# Shaping a minibinder for a bacterial ferredoxin

Our target is a bacterial ferredoxin. Its binding site is built mostly from loops, with some helix and strand, and mixes hydrophobic surface with positive charges.

Here is the target: MLFYFTGTGNCLYAAKQLESDPISIPQVIHQENLVFEDEKIGIVAPVYGHEVPSMVKEFMHKATFKTAYFYMVLTYGNRHGGAALLAKQLCAECGIEPAYINVLLMVDNWLPAFDMDEQRQIDKKVESQLDAIKADLDEGKRIISKVTEEDMAAHQGFVDRMASQPSDAWQHLLKVTEKCIGCGICAKVCPSASMRIVDGKAVHTPGNCQTCLACIHACPQNAISLTVPEKNPNARYRNEHISLQEIIKANQQA

And here is our 64-residue, three-helix starting binder: PTVDDAEEFHHEIIDMIKEESPNGDNVEYVIEALEDILEYEAGNYTPEELQSIDFLILVLEGGQ

The structures are computed, so take every effect on binding as a prediction rather than a measurement.

The binder's third helix lays F55, L58 and V59 around the target's W170, while its first helix runs along the target's V228 and P229. Binder carboxylates pair with the target's R79, R161 and K175. We build each design on the running best, initially this binder, and keep its mutations only if it does better.

## E7Y/I14Y/L58Q/V59W

If we give the binder E7Y/I14Y/L58Q/V59W, it is predicted to bind far worse. No reliable placement emerges, so we can only reason from the old contacts. Binder E7 paired with target K175, L58 sat among target F158, M162 and W170, and V59 lay against target P112. Lost charge, buried polarity or crowding could each be responsible.

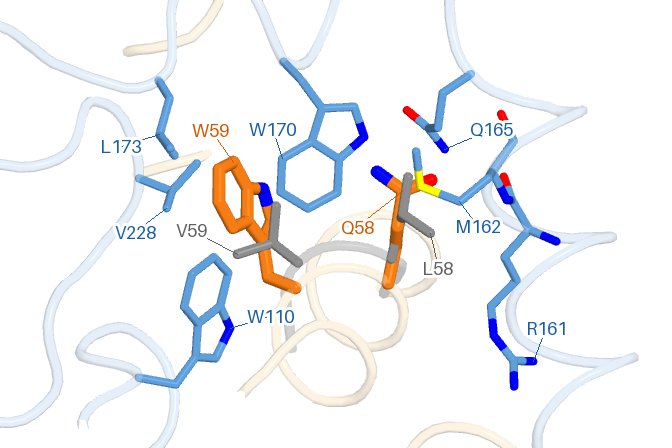
V59W and L58Q near target W110, M162 and W170, with old side chains gray, new ones orange and target residues blue. These views use one predicted model apiece and draw its polar contacts as dashes; the description keeps to bonds found in a majority of the models.

## D54Y/F55K/Q64L

We try D54Y/F55K/Q64L, and the predicted verdict is a large loss. The new complex is uncertain. Binder D54 had paired with target R161, and F55 had covered target A169, W170 and V228, a hydrophobic patch that probably suits lysine poorly.

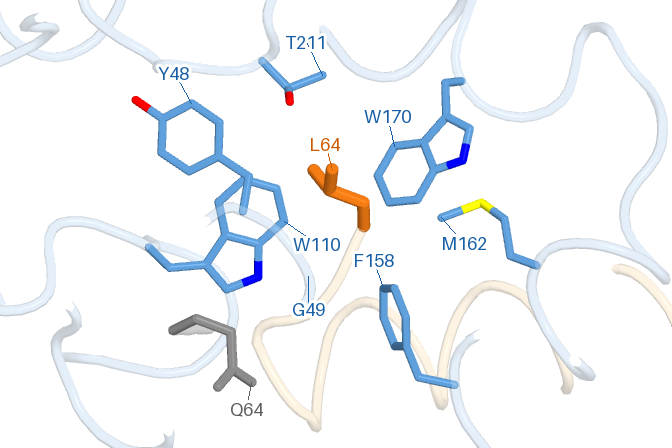
Q64L, overlaid on the earlier design's pose, with target Y48, W110 and F158.

## Q51M/L56W/G63Y

Now Q51M/L56W/G63Y, and its expected consequence for the complex: a large loss. Binder Q51 rested on target P166, L56 on target V228, and G63 just grazed target D108 and W110. The added rings may not fit, but we have no trustworthy structure to check.

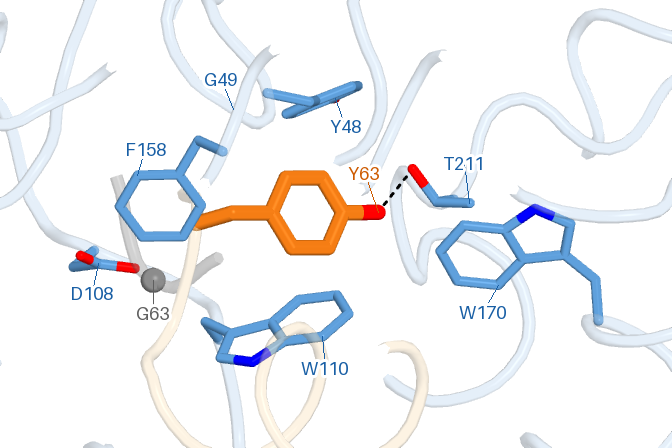
G63Y with target Y48, D108 and W110.

## V3T/H11M/L56Y

With V3T/H11M/L56Y, the binder is predicted to bind worse. Its residue 3 trades target H172 for T227, and its new Y56 reaches target P229 as well as V228. Meanwhile binder H10 loses target V228, and binder I14 loses target P229. Perhaps the tyrosine nudges the first helix aside.

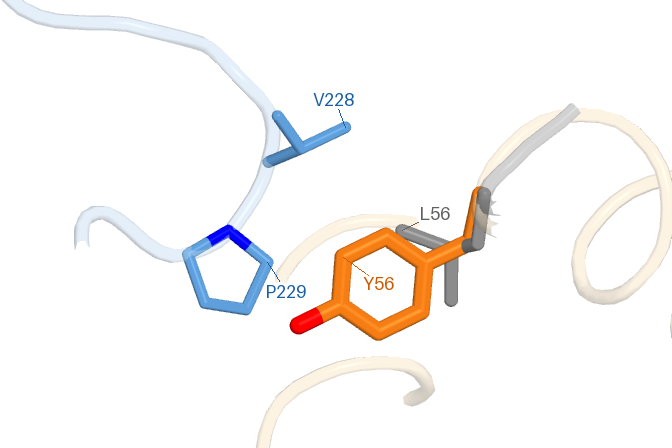
L56Y beside target V228 and P229.

## H11F/I57F/L58F

For H11F/I57F/L58F, the computed verdict is a large loss, with no dependable binding arrangement. Binder L58 was already surrounded by target F158, R161, M162, Q165 and W170. Phenylalanine is still hydrophobic, so its shape may be the trouble, though either of the other new rings could also contribute.

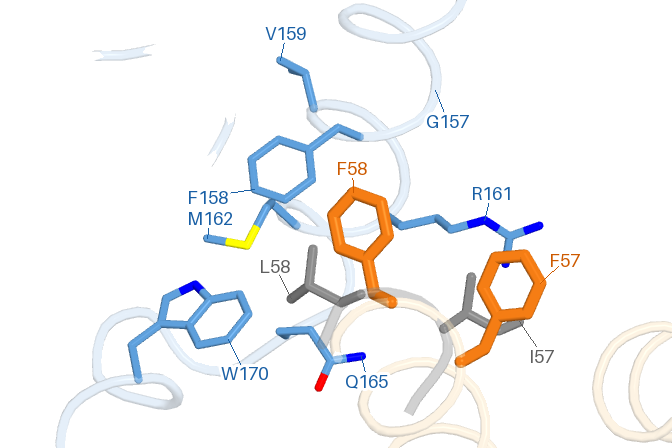
L58F and I57F near target F158, R161, M162 and W170.

## E7K/H10F/L38Y/L60M

Take E7K/H10F/L38Y/L60M, whose predicted effect on binding is a loss. Reversing the charge at binder position 7 exchanges a salt bridge to target K175 for a hydrogen bond to the backbone of target L226. Binder D4 picks up that lysine, but binder V3 and I14 slip off target H172 and P229, suggesting a less well seated first helix.

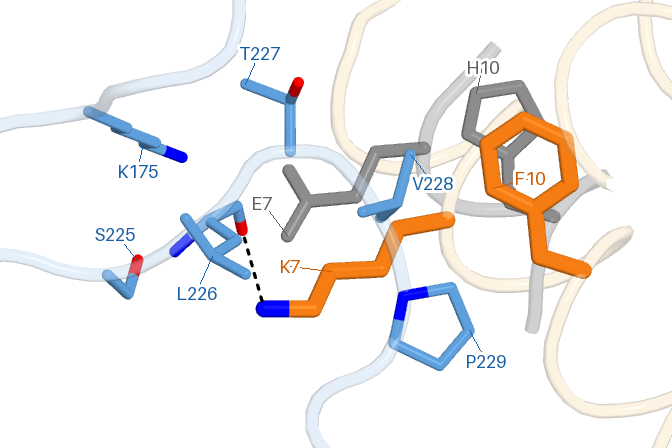
E7K and H10F with target K175, L226, V228 and P229.

## Q51R/D54N/G62Y

Give the binder Q51R/D54N/G62Y and it is expected to bind better. Its G62, at the end of the third helix, hardly reached the target. Tyrosine nestles among target Y48, G49, W110, F158, W170 and T211, hydrogen bonding to T211 and, backbone to backbone, to G49. A ring with a polar tip suits such an aromatic pocket.

Binder N54 gives up the salt bridge to target R161 but hydrogen bonds to it, and binder R51 makes a backbone hydrogen bond with target Q165. Filling the pocket is the plausible explanation, although the mutations are not separated. All three enter the running best.

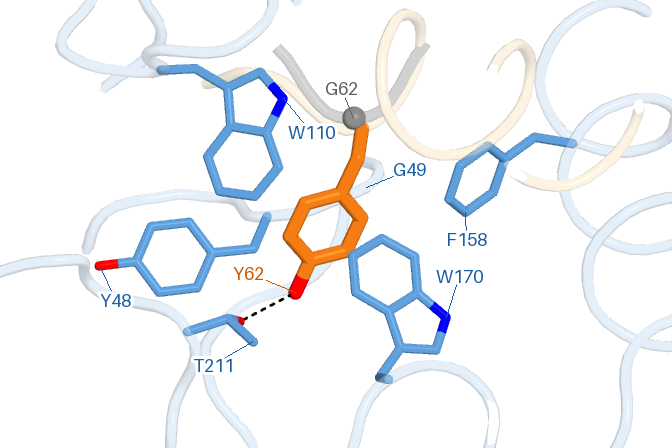
G62Y among target Y48, G49, W110, F158, W170 and T211.

## H11V/N54W/L58D/G63I

We evaluate H11V/N54W/L58D/G63I, and the predicted verdict is a large loss. The binder cannot be placed with confidence. Aspartate would put a charge where binder L58 met target F158, M162 and W170, probably a costly burial, and tryptophan replaces the amide that bonded to target R161.

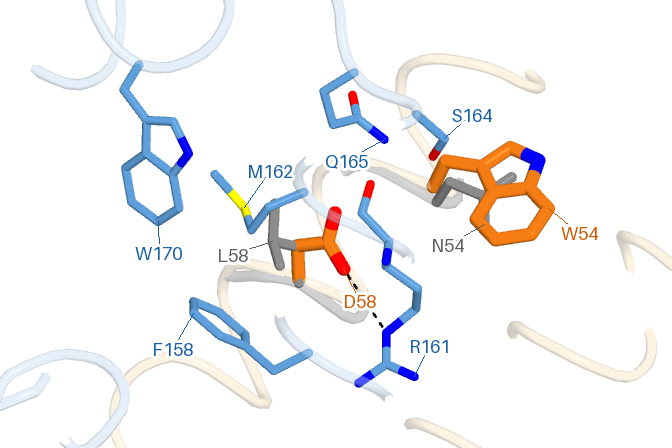
L58D and N54W near target F158, R161, M162 and W170.

## E28M/N54S/L60V

Consider E28M/N54S/L60V and its modelled consequence: weaker binding. Binder S54 still hydrogen bonds to target R161, but methionine at 28 cannot keep the salt bridge to target R79, and the shorter valine at 60 leaves target P112. Binder E61 also loses its pairing with target R161. Together, these losses may outweigh the serine's added bond to target Q165.

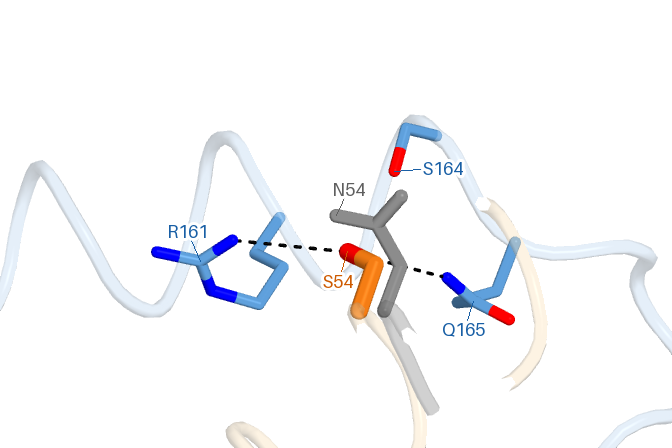
N54S with target R161, S164 and Q165.

## E8K/H10S/E28D

If the binder takes E8K/H10S/E28D, it is predicted to bind better. Its S10 keeps target P229 but releases V228, its D28 preserves the salt bridge to target R79, and its residue 8 has no lasting contact before or after. Binder F55 gains target L173, while binder R51 and E61 lose polar contacts. The contacts don't clearly explain the gain. This becomes the running best.

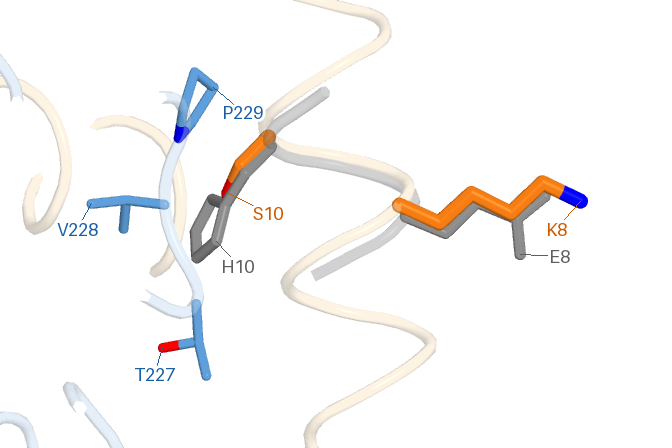
H10S and E8K with target T227, V228 and P229.

## I14T/L56A/Q64V

On I14T/L56A/Q64V, the computed verdict is a large loss. Shrinking binder residues 14 and 56 removes their contacts with target P229 and V228. At the binder's tail, valine still touches target N78 and R79, but without the hydrogen bonds Q64 made there. Both regions probably loosen.

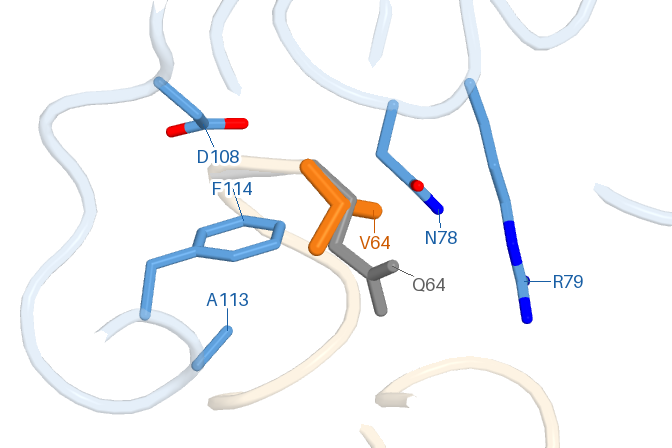
Q64V beside target N78, R79 and F114.

## V27E/N54L/L56P

Here is V27E/N54L/L56P, and its expected effect on the complex is a large loss. We get no credible arrangement to inspect. Proline may distort the binder's third helix, leucine lacks the amide that bonded to target R161, and glutamate brings charge where binder V27 touched target A113.

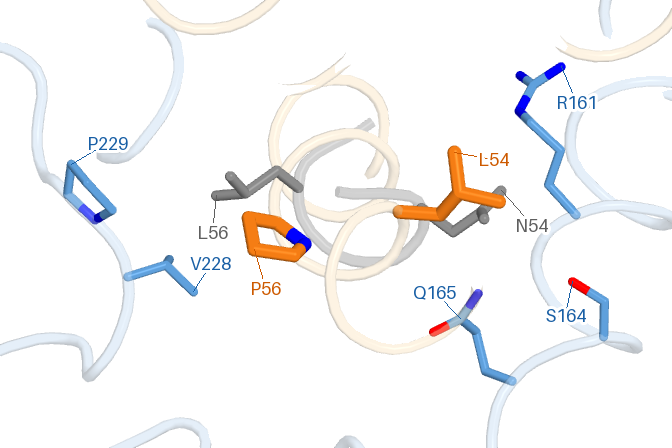
L56P and N54L with target R161, Q165, V228 and P229.

## S10M/R51L/Y62W

With S10M/R51L/Y62W, the binder is expected to bind about as well as before. Tryptophan occupies the same aromatic pocket and keeps the backbone bond to target G49, but loses target T211. Binder M10 reaches target V228 as binder L56 leaves it. The pocket seems to accept either ring, though opposing effects could cancel. The running best stays, with its tyrosine.

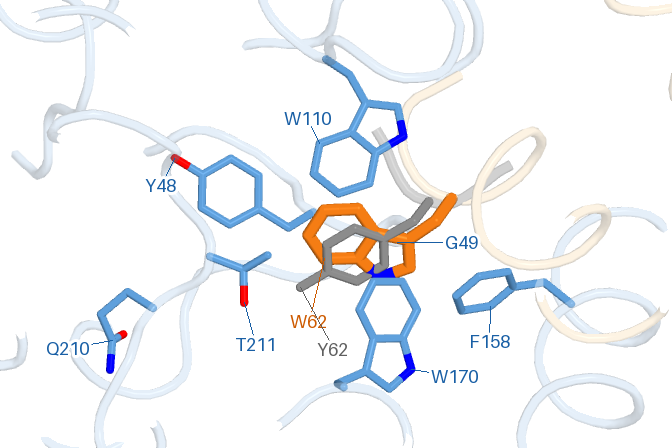
Y62W among target Y48, W110, F158, W170 and T211.

## D28M/E35K/F55S

We test D28M/E35K/F55S, and the predicted verdict is a loss. The binder's second helix forfeits its salt bridges to target R79 and R161, and now holds a positive charge beside the latter. Binder S55 hydrogen bonds to target S167, probably poor compensation for the ring that covered target A169, W170, L173 and V228.

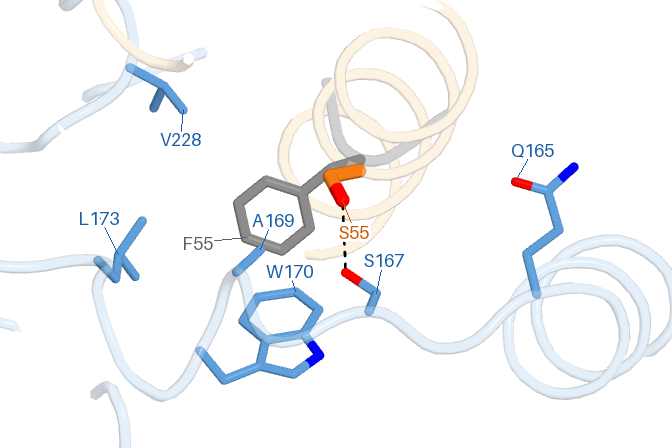
F55S with target S167, A169, W170, L173 and V228.

## D4E/N23K/G24A/D36S

Now D4E/N23K/G24A/D36S, and its predicted consequence for the complex: a gain. None of these binder positions touches the target consistently, before or after. Binder Q64 adds a hydrogen bond to target R79, but the cause of the gain is unclear; changes in loop shape or overall charge are possibilities. We carry all four into the running best.

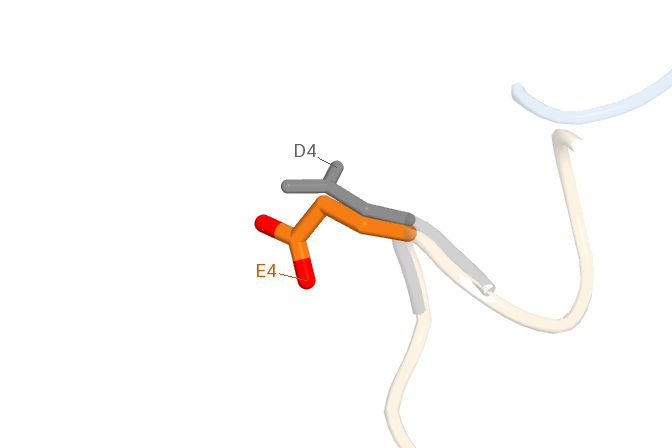
D4E, with no target residue near enough to draw.

## L56Y/I57S/L58S

Give the binder L56Y/I57S/L58S and it is predicted to bind far worse. The serines hydrogen bond to target R161 and Q165, but binder L58's packing against target F158 and M162 disappears. Tyrosine again extends to target P229, and binder Q64 loses its bonds to target R79. Small polar groups seem a poor exchange for hydrophobic coverage here.

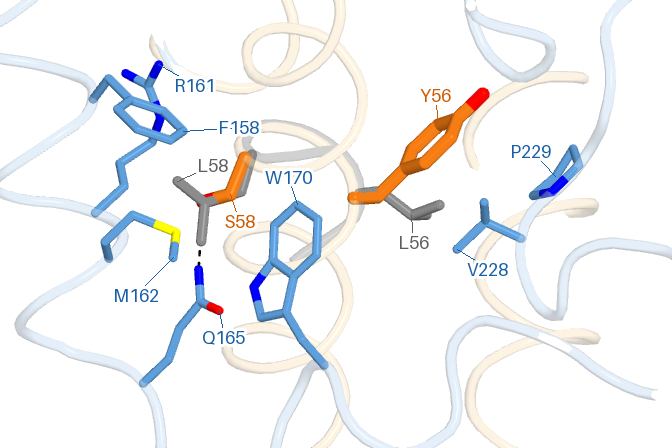
L58S and L56Y with target F158, M162, Q165, V228 and P229.

## H11T/D25Q/L58I/Q64W

For H11T/D25Q/L58I/Q64W, the computed verdict is a loss. Binder I58 retains leucine's partners, and binder Q25 keeps the backbone bond with target K231. However, binder T11 only brushes target P229, and W64 drops the tail's hydrogen bonds to target G77 and N78, making those two mutations the likelier causes.

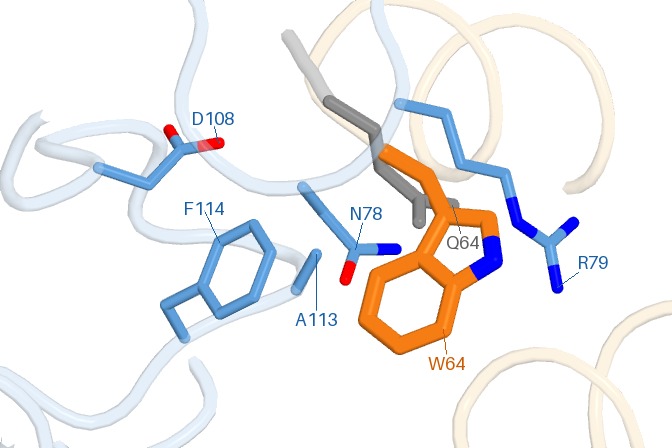
Q64W beside target N78, R79 and F114.

## What this target wants

Our overall best carries D4E/E8K/H10S/N23K/G24A/E28D/D36S/Q51R/D54N/G62Y. It is predicted to bind far better than the starting binder, with a confidently modelled interface.

Its sequence is: PTVEDAEKFSHEIIDMIKEESPKADNVDYVIEALESILEYEAGNYTPEELRSINFLILVLEYGQ

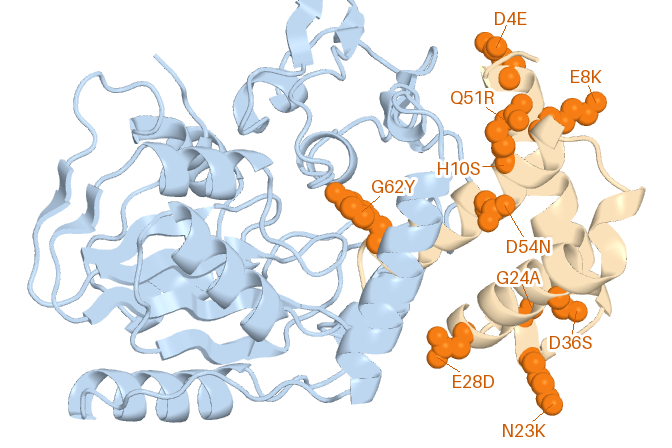
The whole final complex, with the target pale blue, the binder pale orange and side chains that differ from the start as orange spheres.

Because mutations always came in groups, our lessons about single positions are inferences. The predictions favor a hydrophobic face on the binder's third helix: F55 against target W170 and L173, L56 against target V228, L58 against target F158 and M162, and V59 and L60 against target P112. They favor an aromatic ring at binder position 62, in the pocket lined by target Y48, W110, F158 and W170, where tyrosine can also bond to target T211.

Around that core, they favor acidic residues at binder positions 7, 28 and 35, facing target K175, R79 and R161 respectively. A compact polar residue suits binder position 54, and glutamine at 64 ties the tail to target G77, N78 and R79. The first helix does best staying in touch with target P229.

The designs predicted to fare worse tell us what to avoid: polar or charged replacements at binder positions 55 and 58, bulky rings, alanine or proline at 56, hydrophobic replacements at 54 and 64, and removing or reversing the charges at 7, 28 and 35.